The target is UPF0304 protein YPDSF_1971 from Yersinia pestis.

Target sequence: MDMTNAQRLILSNQYKMMTMLDPENAERYRRQQTIVERGFGLQMRELDRDFGEMSEDTCRTIINIMEMHHALQVSWGNLKEKQDLDERRISFLGFDAATESRYLSYVRFMVNTEGRYTHFDSGTHGFNSQTPMWDKYQRMLAIWQSCPRQYHLSAVEISQIINA

Starting nanobody, numbered sequentially along the chain: QVQLVESGGGLVQPGGSLRLSCAASGFKIRDFPLTWVRQAPGKGPEWIADIGLMGFIKRDDSTKGRFTISRDNAKNTLYLQMTSLKPEDTALYYCTALGVGKEDKGKAKEYRGPGTQVTVSS

Modelled complex:
């Protein structure tokens, strides 16, 4: 974590105040104060664990992936003839917790904190697909976005998307 | 009572503008993809535009330069801004909401309003 000396001074003063306001955790605050005052690089990484970055473009892409799955589900539910398409083939599986943890975290934020797409079945593993999905979802998005209508997909269009 | 009610139609001269509203009651539109459709007398329904939950928009090519779909989730209302109106735009305009219920597996639930008449004439 890159911090200016002004930022480090602010944090040092805040830890000192927390020692006074929450004395039952004072030992933790004193430790953290020492870390930011002395700039111990290894322990500074512990402060970074709670911080991350995700670009607007990546956020929009994940939202579009979720929207596409909603569109698949609505379109599938509206079909008069579902043919060989069952509900599991159009379910949003999420992302792989092992290799795509940042994307999975955003999905969980959208569902659990923002209250969006709450009808999605998170399954036993909370949207952990247990296999990388990003590249497949990108191929699916390309087909879905080319369709004349996104929320009234035909059975053929749904099949083309999910087999991308 | 689940309801969609359109308003804002009327008689307008060619080249004019109208803003149609579709007010929902009995459910929250934020969780539904929404659609504007129009139907001229003696013709089948004609799709105008869809709008998704998070702002995805798809419009029919014939009207996309003149018609703009939008939603206001706080007011629970869908809008259609129409400009450069032509006599061929004369139709009944109605909105739909299409969603899936958790209890009705494999079935979509469609809500539809009665429509508002738009007449473009000199």
């Amino acid at each position: 974590m890159d911090m200016t000396n002004a930022q480090r001074l602010i944090l040092s003063n805040q830890y000192k105040m927390m020692t006074m306001l929450d004395p039952e955790n004072a030992e933790r605050y004193r430790r953290q104060q020492t870390i930011v005052e002395r700039g111990f690089g290894l322990q500074m990484r512990e402060l970074d664990r709670d911080f991350g970055e995700m670009s607007e473009d990546t956020c929009r892409t994940i939202i579009n992936i979720m929207e596409m799955h909603h569109a698949l589900q609505v379109s599938w539910g509206n079909l008069k003839e579902k043919q060989d398409l069952d509900e599991r083939r159009i379910s949003f599986l999420g992302f792989d917790a092992a290799t795509e943890s940042r994307y999975l975290s955003y999905v969980r934020f959208m569902v659990n904190t923002e209250g969006r797409y709450t009808h999605f079945d998170s399954g036993t593993h909370g949207f952990n697909s247990q296999t990388p999905m990003w590249d497949k979802y990108q191929r699916m998005l390309a087909i879905w976005q080319s369709c004349p209508r996104q929320y009234h997909l035909s059975a053929v269009e749904i099949s083309q998307i999910i087999n991308a | 009572q689940v309801q969609l009610v359109e308003s804002g139609g009327g008689l307008v001269q060619p080249g004019g503008s109208l803003r149609l509203s579709c007010a929902a009651s009995g459910f929250k539109i934020r969780d539904f993809p929404l659609t504007w459709v129009r139907q001229a007398p003696g013709k089948g329904p004609e799709w105008i535009a869809d709008i998704g939950l998070m702002g995805f928009i798809k419009r029919d090519d014939s009207t996309k330069g003149r018609f703009t779909i939008s939603r206001d989730n706080a007011k629970n209302t869908l809008y259609l801004q129409m400009t450069s109106l032509k006599p061929e735009d004369t139709a009944l305009y109605y909105c739909t909401a299409l969603g899936v219920g958790k209890e009705d597996k494999g079935k979509a639930k469609e809500y539809r309003g009665p429509g508002t008449q738009v007449t473009v004439s000199s």

All structures and binding effects described here are computed, and none has been measured.

## Variant 1: L98I+A108V

With L98I+A108V, the complex is predicted to stay about as stable as before. Both substitutions lie in the binder's CDR3. Leu98 rests against the target's Val74, Asn78 and His152, whereas Ile98 keeps only Asn78. Val108 gains target Val74 and stays against Gly77, but lacks the alanine's contact with Asn78 and its backbone hydrogen bond to Gly77. One position picks up the hydrophobic contact that the other drops, which may explain the even result. The starting design remains the parent.

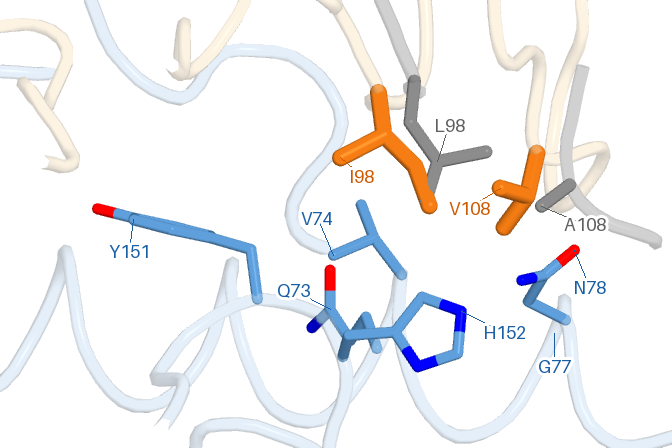
L98I+A108V beside target Val74, Gly77, Asn78 and His152, with old side chains in gray, new ones in orange and target residues in blue. Dashes in these pictures mark polar contacts in a single prediction; the text goes by what most predictions agree on, which may be fewer bonds.

## Variant 2: G52K

When G52K is introduced into the parent, predicted binding is greatly weakened. Gly52 in CDR2 only grazes the target's Glu67 and Tyr151, and the lysine variant cannot be placed reliably on the target. A nearby glutamate might seem to invite a positive charge, but there is probably too little room for a long side chain. The substitution is dropped.

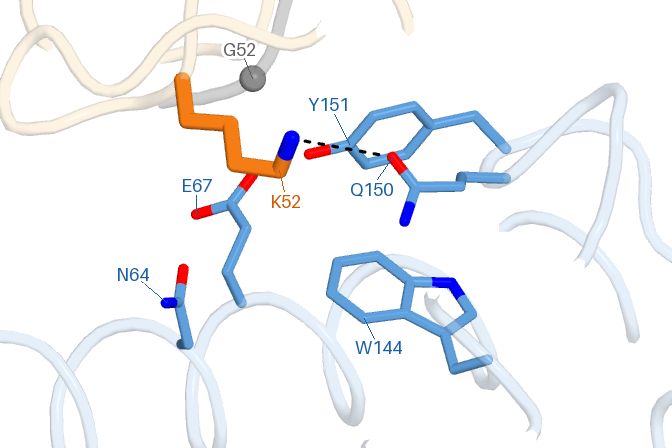
G52K among target Asn64, Glu67, Trp144, Gln150 and Tyr151.

## Variant 3: M54F+F56Y+K58R

As a result of M54F+F56Y+K58R, modelled affinity is essentially neither gained nor lost. These CDR2 substitutions mostly preserve existing contacts. Phe54 meets the same target residues as the methionine: Ile63, Met110, Arg116 and Tyr117. Tyr56 stays on target Trp144, adding a hydrogen bond to Gln150 and a contact with Tyr151, while Arg58 keeps the lysine's bond to the backbone of target Cys147. Each change could be neutral, or small gains and losses could cancel. The parent is unchanged.

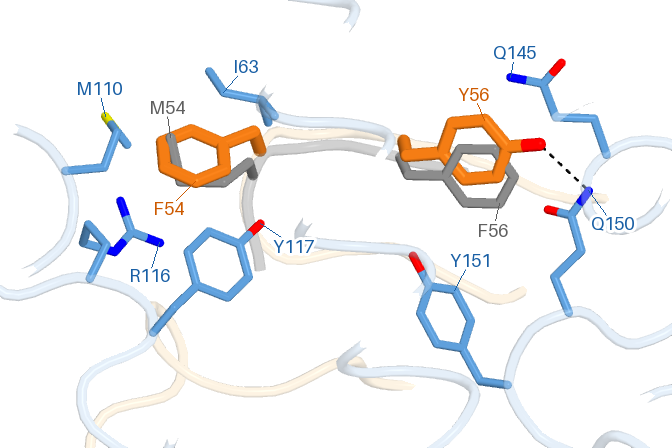
M54F and F56Y with target Ile63, Met110, Arg116, Tyr117, Gln150 and Tyr151.

## Variant 4: F56R+A108V

F56R+A108V is expected to improve binding. Like the phenylalanine it replaces, Arg56 lies against target Trp144, and its polar tip also forms hydrogen bonds with Asn64 and Gln150. In CDR3, Val108 again trades the alanine's backbone bond to target Gly77 and contact with Asn78 for nonpolar packing against Val74. Either change could contribute, and this variant does not separate them. Both are carried forward in the new parent.

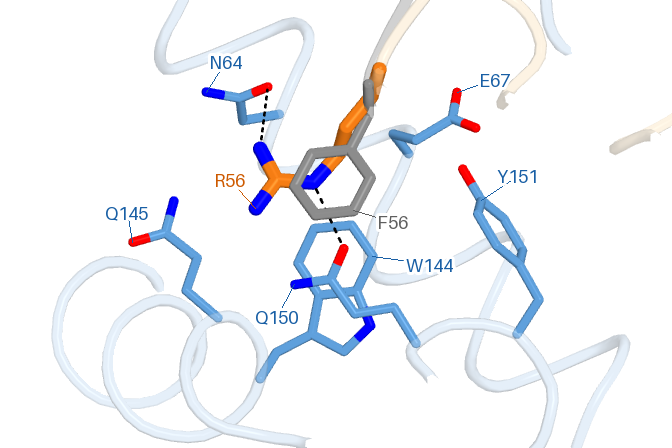
F56R beside target Asn64, Trp144 and Gln150.

## Variant 5: R56T

Owing to R56T, the modelled complex weakens. Thr56 loses the contact with target Trp144 and scarcely reaches Asn64 and Gln150, the arginine's hydrogen-bond partners. Nearby, binder Leu53 loses its backbone bond to target Arg116, and binder Met54 comes away from target Tyr117. This single substitution suggests that position 56 needs a side chain large enough to reach the tryptophan. Arg56 stays.

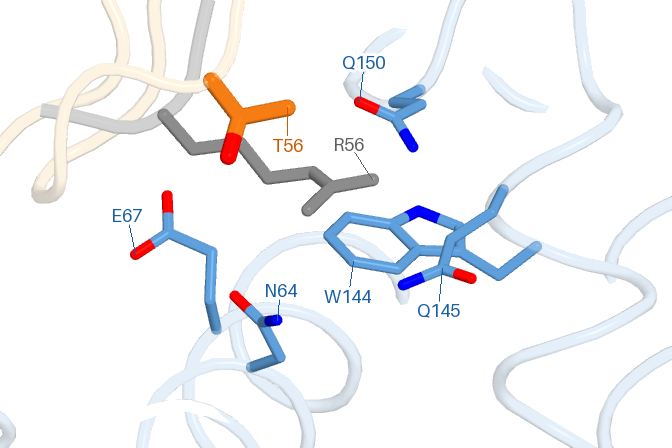
R56T with target Asn64, Trp144 and Gln150.

## Variant 6: P33A+G101S+G106K

When P33A+G101S+G106K is introduced into the parent, predicted binding improves. In CDR1, Ala33 keeps the proline's contact with target Tyr151 but leaves His70. In CDR3, position 101 makes no lasting contact as either glycine or serine. Lys106 replaces another unengaged glycine, lies against target Trp76 and forms a salt bridge with Glu87.

The backbones of binder Leu98 and Lys105 also gain hydrogen bonds to target His70 and Gln73, respectively, while binder Asp50 loses its salt bridge to target Arg149. A better-seated CDR3 is a plausible explanation, though no single substitution can take the credit. All three enter the parent.

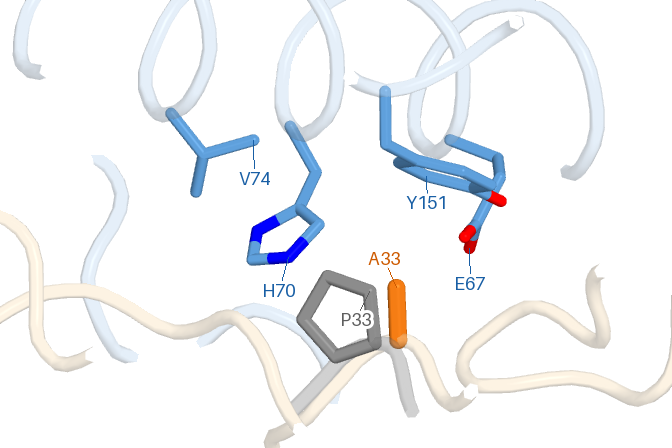
P33A near target His70 and Tyr151.

## Variant 7: L53N+K106I

As a result of L53N+K106I, computed affinity hardly moves. In CDR2, Asn53 retains the backbone hydrogen bonds to target Glu67 and Arg116, giving up the leucine's packing on His70 while adding a side-chain bond to Glu67. Ile106 cannot form a salt bridge, but it touches target Gln73, Trp76 and Glu87 and bonds to Glu87 through its backbone. The new contacts may compensate for the old at both sites. Neither substitution is kept.

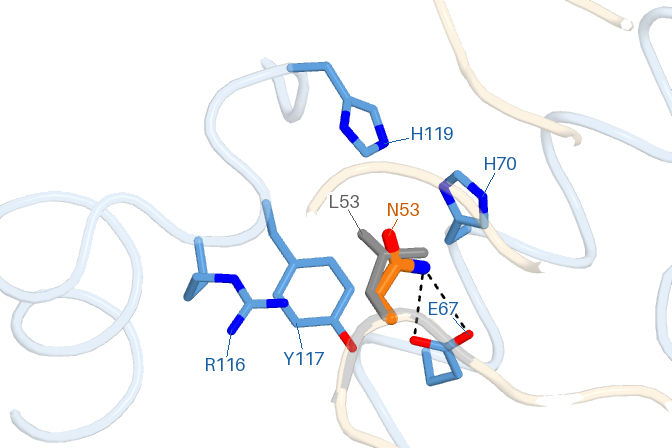
L53N beside target Glu67, His70, Arg116 and Tyr117.

## Variant 8: M54F+K106T+K109L

M54F+K106T+K109L is expected to weaken binding. Phe54 keeps the methionine's packing partners but lacks the backbone hydrogen bond that this parent makes to target Arg60. The short Thr106 loses target Trp76 and the salt bridge, leaving only a marginal contact with Glu87. Position 109 in CDR3 has no stable contact before or after. The losses at 54 and 106 are the likelier causes, and the parent is retained.

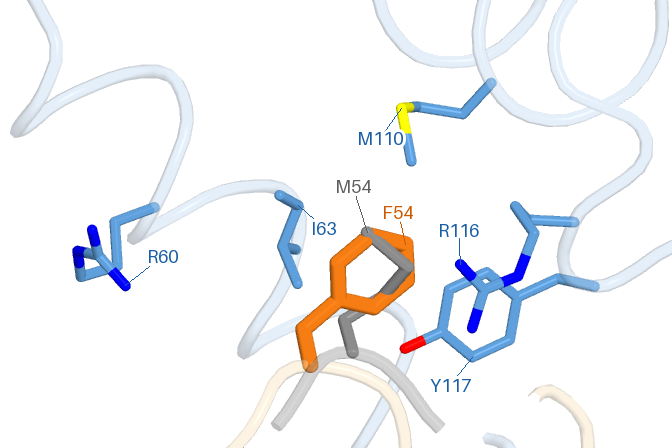
M54F among target Arg60, Ile63, Met110, Arg116 and Tyr117.

## Variant 9: L53I+R56Y+K106Y

With L53I+R56Y+K106Y, the complex is predicted to hold much as before. Ile53 preserves the backbone bonds to target Glu67 and Arg116, although it no longer packs against Glu67. Tyr56 keeps the contact with target Trp144 and the hydrogen bond to Gln150, and spreads onto Asn64, Glu67 and Gln145. Tyr106 stays on target Trp76 and replaces the Glu87 salt bridge with a hydrogen bond. A large ring with a polar tip seems able to stand in for either basic residue, but the parent stays as it is.

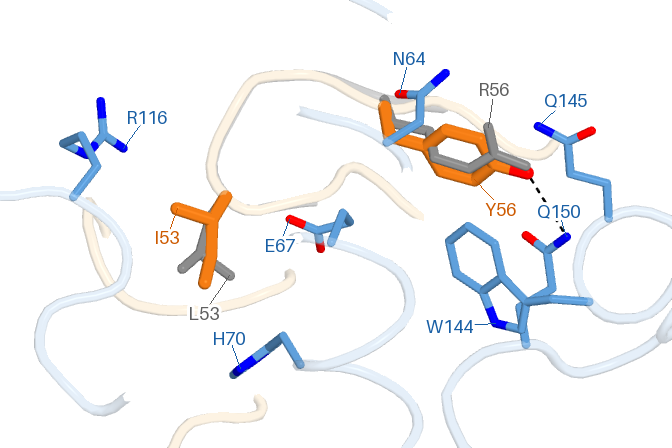
L53I and R56Y with target Glu67, His70, Arg116, Trp144 and Gln150.

## Variant 10: M54Y+K58T

When M54Y+K58T is introduced into the parent, modelled binding is weakened. Tyr54 still meets target Ile63, Met110 and Arg116, but loses Tyr117 and the backbone bond to Arg60. Lys58 lies along target Gln150 and bonds to the backbone of Gln145, whereas Thr58 merely brushes Gln150. A poorer fit at 54 and a shorter reach at 58 could both matter. Neither is carried forward.

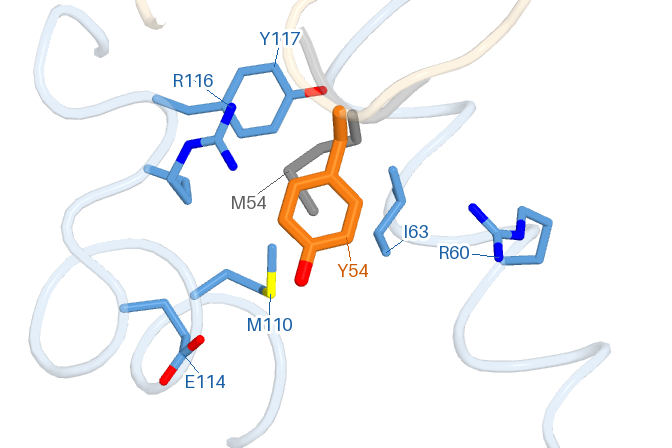
M54Y beside target Arg60, Ile63, Met110, Arg116 and Tyr117.

## Variant 11: M54L+K106T

As a result of M54L+K106T, predicted affinity falls. Leucine is hydrophobic like methionine, but shorter and branched, and Leu54 loses both the contact with target Met110 and the backbone bond to Arg60. Thr106 touches target Trp76 but no longer engages Glu87. As in variant 8, threonine at 106 accompanies a change at 54, so their costs cannot be separated. The parent keeps Met54 and Lys106.

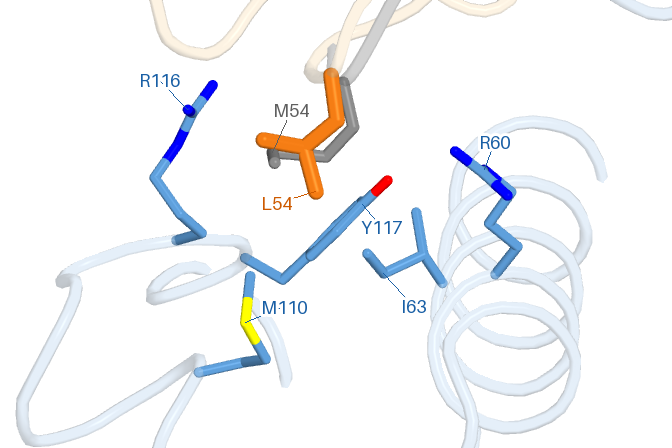
M54L with target Arg60, Ile63, Met110, Arg116 and Tyr117.

## Variant 12: G99Q+K106R+E110S

G99Q+K106R+E110S is expected to leave binding about as it is. In CDR3, Gln99 forms hydrogen bonds with target His70 and His119, where glycine offers almost no contact. Arg106 keeps target Trp76 but loses Glu87 despite its positive charge, and Ser110 gives up the glutamate's faint contacts with target Asn78 and His152. Binder Arg56, Leu98 and Lys105 also lose hydrogen bonds to the target, so the gains at 99 may be offset elsewhere. The parent is unchanged.

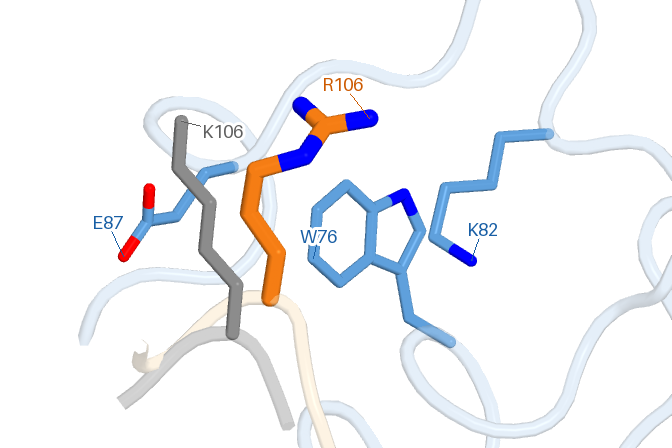
K106R near target Trp76, Lys82 and Glu87.

## Variant 13: R56F

With R56F, the computed complex stays about as strong as before. The restored phenylalanine lies against target Trp144 and Gln150 without the arginine's hydrogen bond, and binder Asp50 regains its salt bridge to target Arg149. Together with the threonine and tyrosine variants, this suggests that size matters more than charge at 56. It also cautions against crediting the gain in variant 4 to arginine alone. Arg56 remains in the parent.

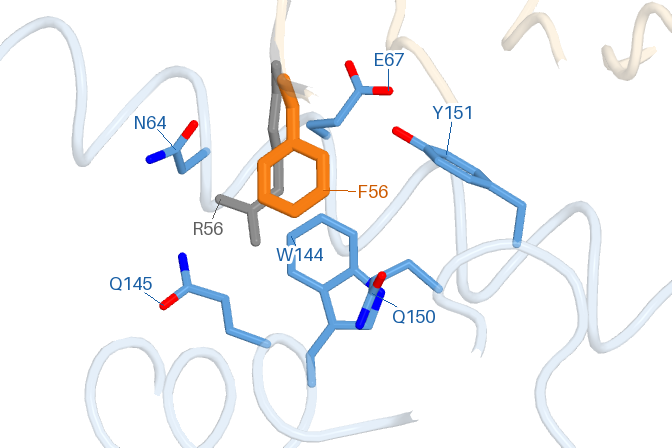
R56F beside target Trp144, Gln145 and Gln150.

## Variant 14: M54R+K58F

When M54R+K58F is introduced into the parent, predicted binding is severely weakened. No dependable bound arrangement emerges, so there are no new contacts to explain the result. Arg54 would bring a positive charge into the methionine's place, beside the target's hydrophobic Ile63 and Met110 and its basic Arg60 and Arg116. Phe58 could not make the lysine's hydrogen bond to the backbone of target Gln145. Either might be damaging, and both are dropped.

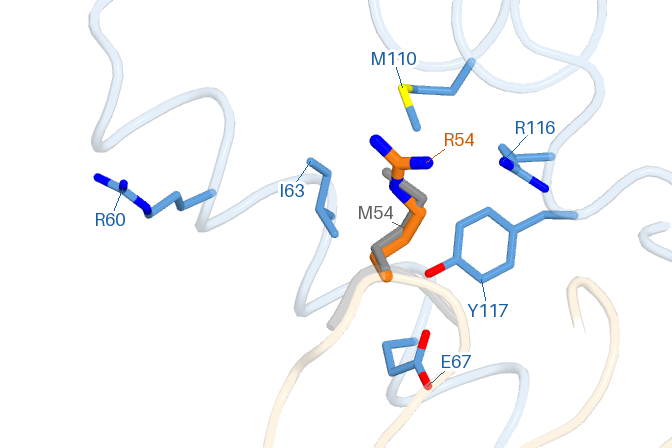
M54R among target Arg60, Ile63, Met110 and Arg116.

## Variant 15: L98I

As a result of L98I, a little predicted affinity is gained. Ile98 keeps target Tyr151 and picks up Val74, while losing the leucine's contact with His152 and backbone bond to His70. Binder Arg56 also gains a hydrogen bond to target Gln145. Branching closer to the backbone may suit the nonpolar surface at Val74 in this parent. In variant 1, Ile98 misses that valine and the pair of substitutions brings no gain, so the benefit appears to depend on the surrounding residues. L98I is carried forward.

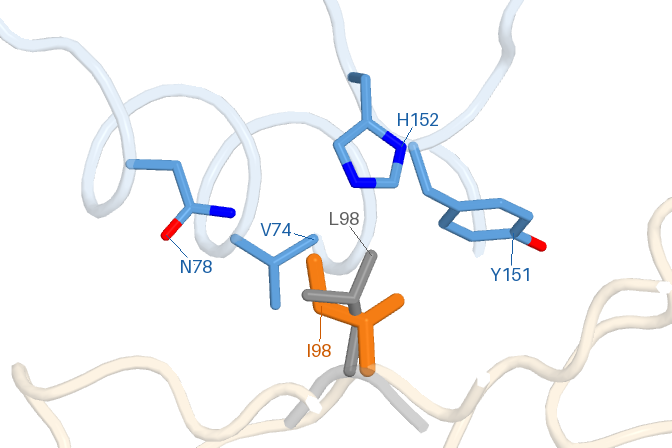
L98I with target Val74, Asn78, Tyr151 and His152.

## Variant 16: G52L+V100Y+K106R

G52L+V100Y+K106R is expected to weaken binding. Unlike the glycine, Leu52 packs against target Glu67, Trp144, Gln150 and Tyr151. In CDR3, Tyr100 adds target His70 and Val74 to the valine's contacts with Gln73 and His119, and bonds to the Gln73 backbone. However, Arg106 loses the salt bridge to target Glu87 and finds no stable partner, while binder Leu53 loses its packing on target Glu67 and its backbone bond to Arg116. Bulk at 52 may displace its neighbor, which would fit the G52K result, although the cause is not isolated here. The parent is retained.

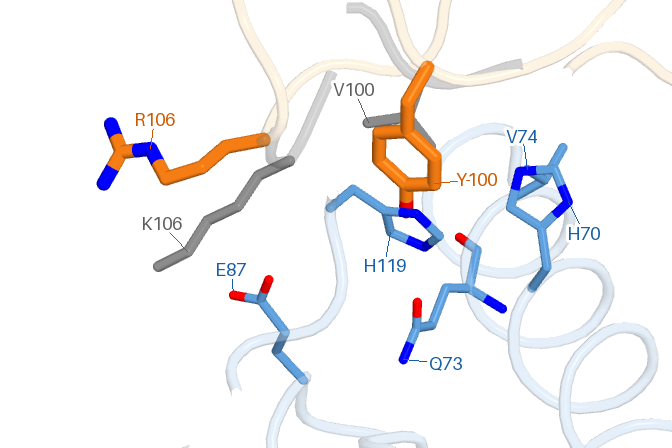
V100Y and K106R with target His70, Gln73, Val74, Glu87 and His119.

## The final design and what the target favors

The best design is variant 15, which carries P33A+F56R+L98I+G101S+G106K+A108V. It is predicted to bind far better than the starting nanobody, and its interface is modelled with confidence.

Final sequence: QVQLVESGGGLVQPGGSLRLSCAASGFKIRDFALTWVRQAPGKGPEWIADIGLMGRIKRDDSTKGRFTISRDNAKNTLYLQMTSLKPEDTALYYCTAIGVSKEDKKKVKEYRGPGTQVTVSS

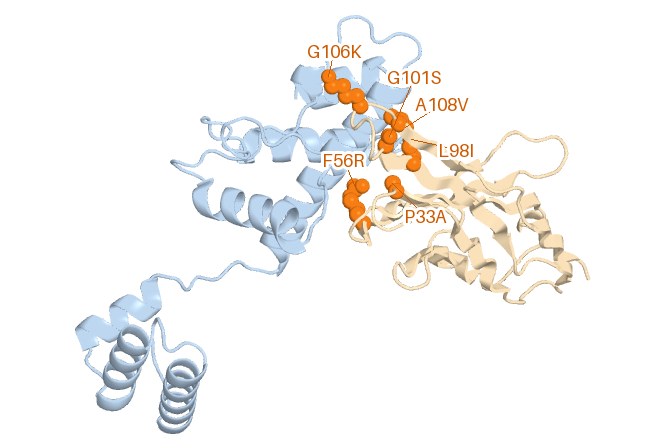
The whole final complex, with the target in pale blue, the binder in pale orange and side chains that differ from the start as orange spheres.

The predictions favor a closely fitted CDR2. Position 52 is best left as glycine, since both variants with a large side chain there fare worse. Position 53 bonds to target Glu67 and Arg116 through its backbone, and appears to accept leucine, isoleucine or asparagine. At 54, flexible, nonpolar methionine is the safest match for target Ile63, Met110, Arg116 and Tyr117, although every replacement comes with other substitutions and phenylalanine is tolerated in one combination. Position 56 needs the reach to cover target Trp144 and Gln150, which arginine, phenylalanine and tyrosine all provide. At 58, a long hydrogen-bond donor such as lysine or arginine can reach the target backbone.

In CDR3, the predictions favor branched hydrophobic residues, Ile98 and Val108, around target Val74, with Ile98 and the CDR1 residue Ala33 both meeting target Tyr151. Position 106 suits a substantial side chain directed toward target Trp76 and Glu87. Lysine supplies a salt bridge there, but the comparable isoleucine and tyrosine variants suggest that charge is optional, and arginine does not reproduce the bridge.

The changes to avoid are bulk at 52 and a short side chain at 56. On the less direct evidence of combined substitutions, the predictions also disfavor arginine, tyrosine or leucine at 54, threonine or phenylalanine at 58, and threonine at 106.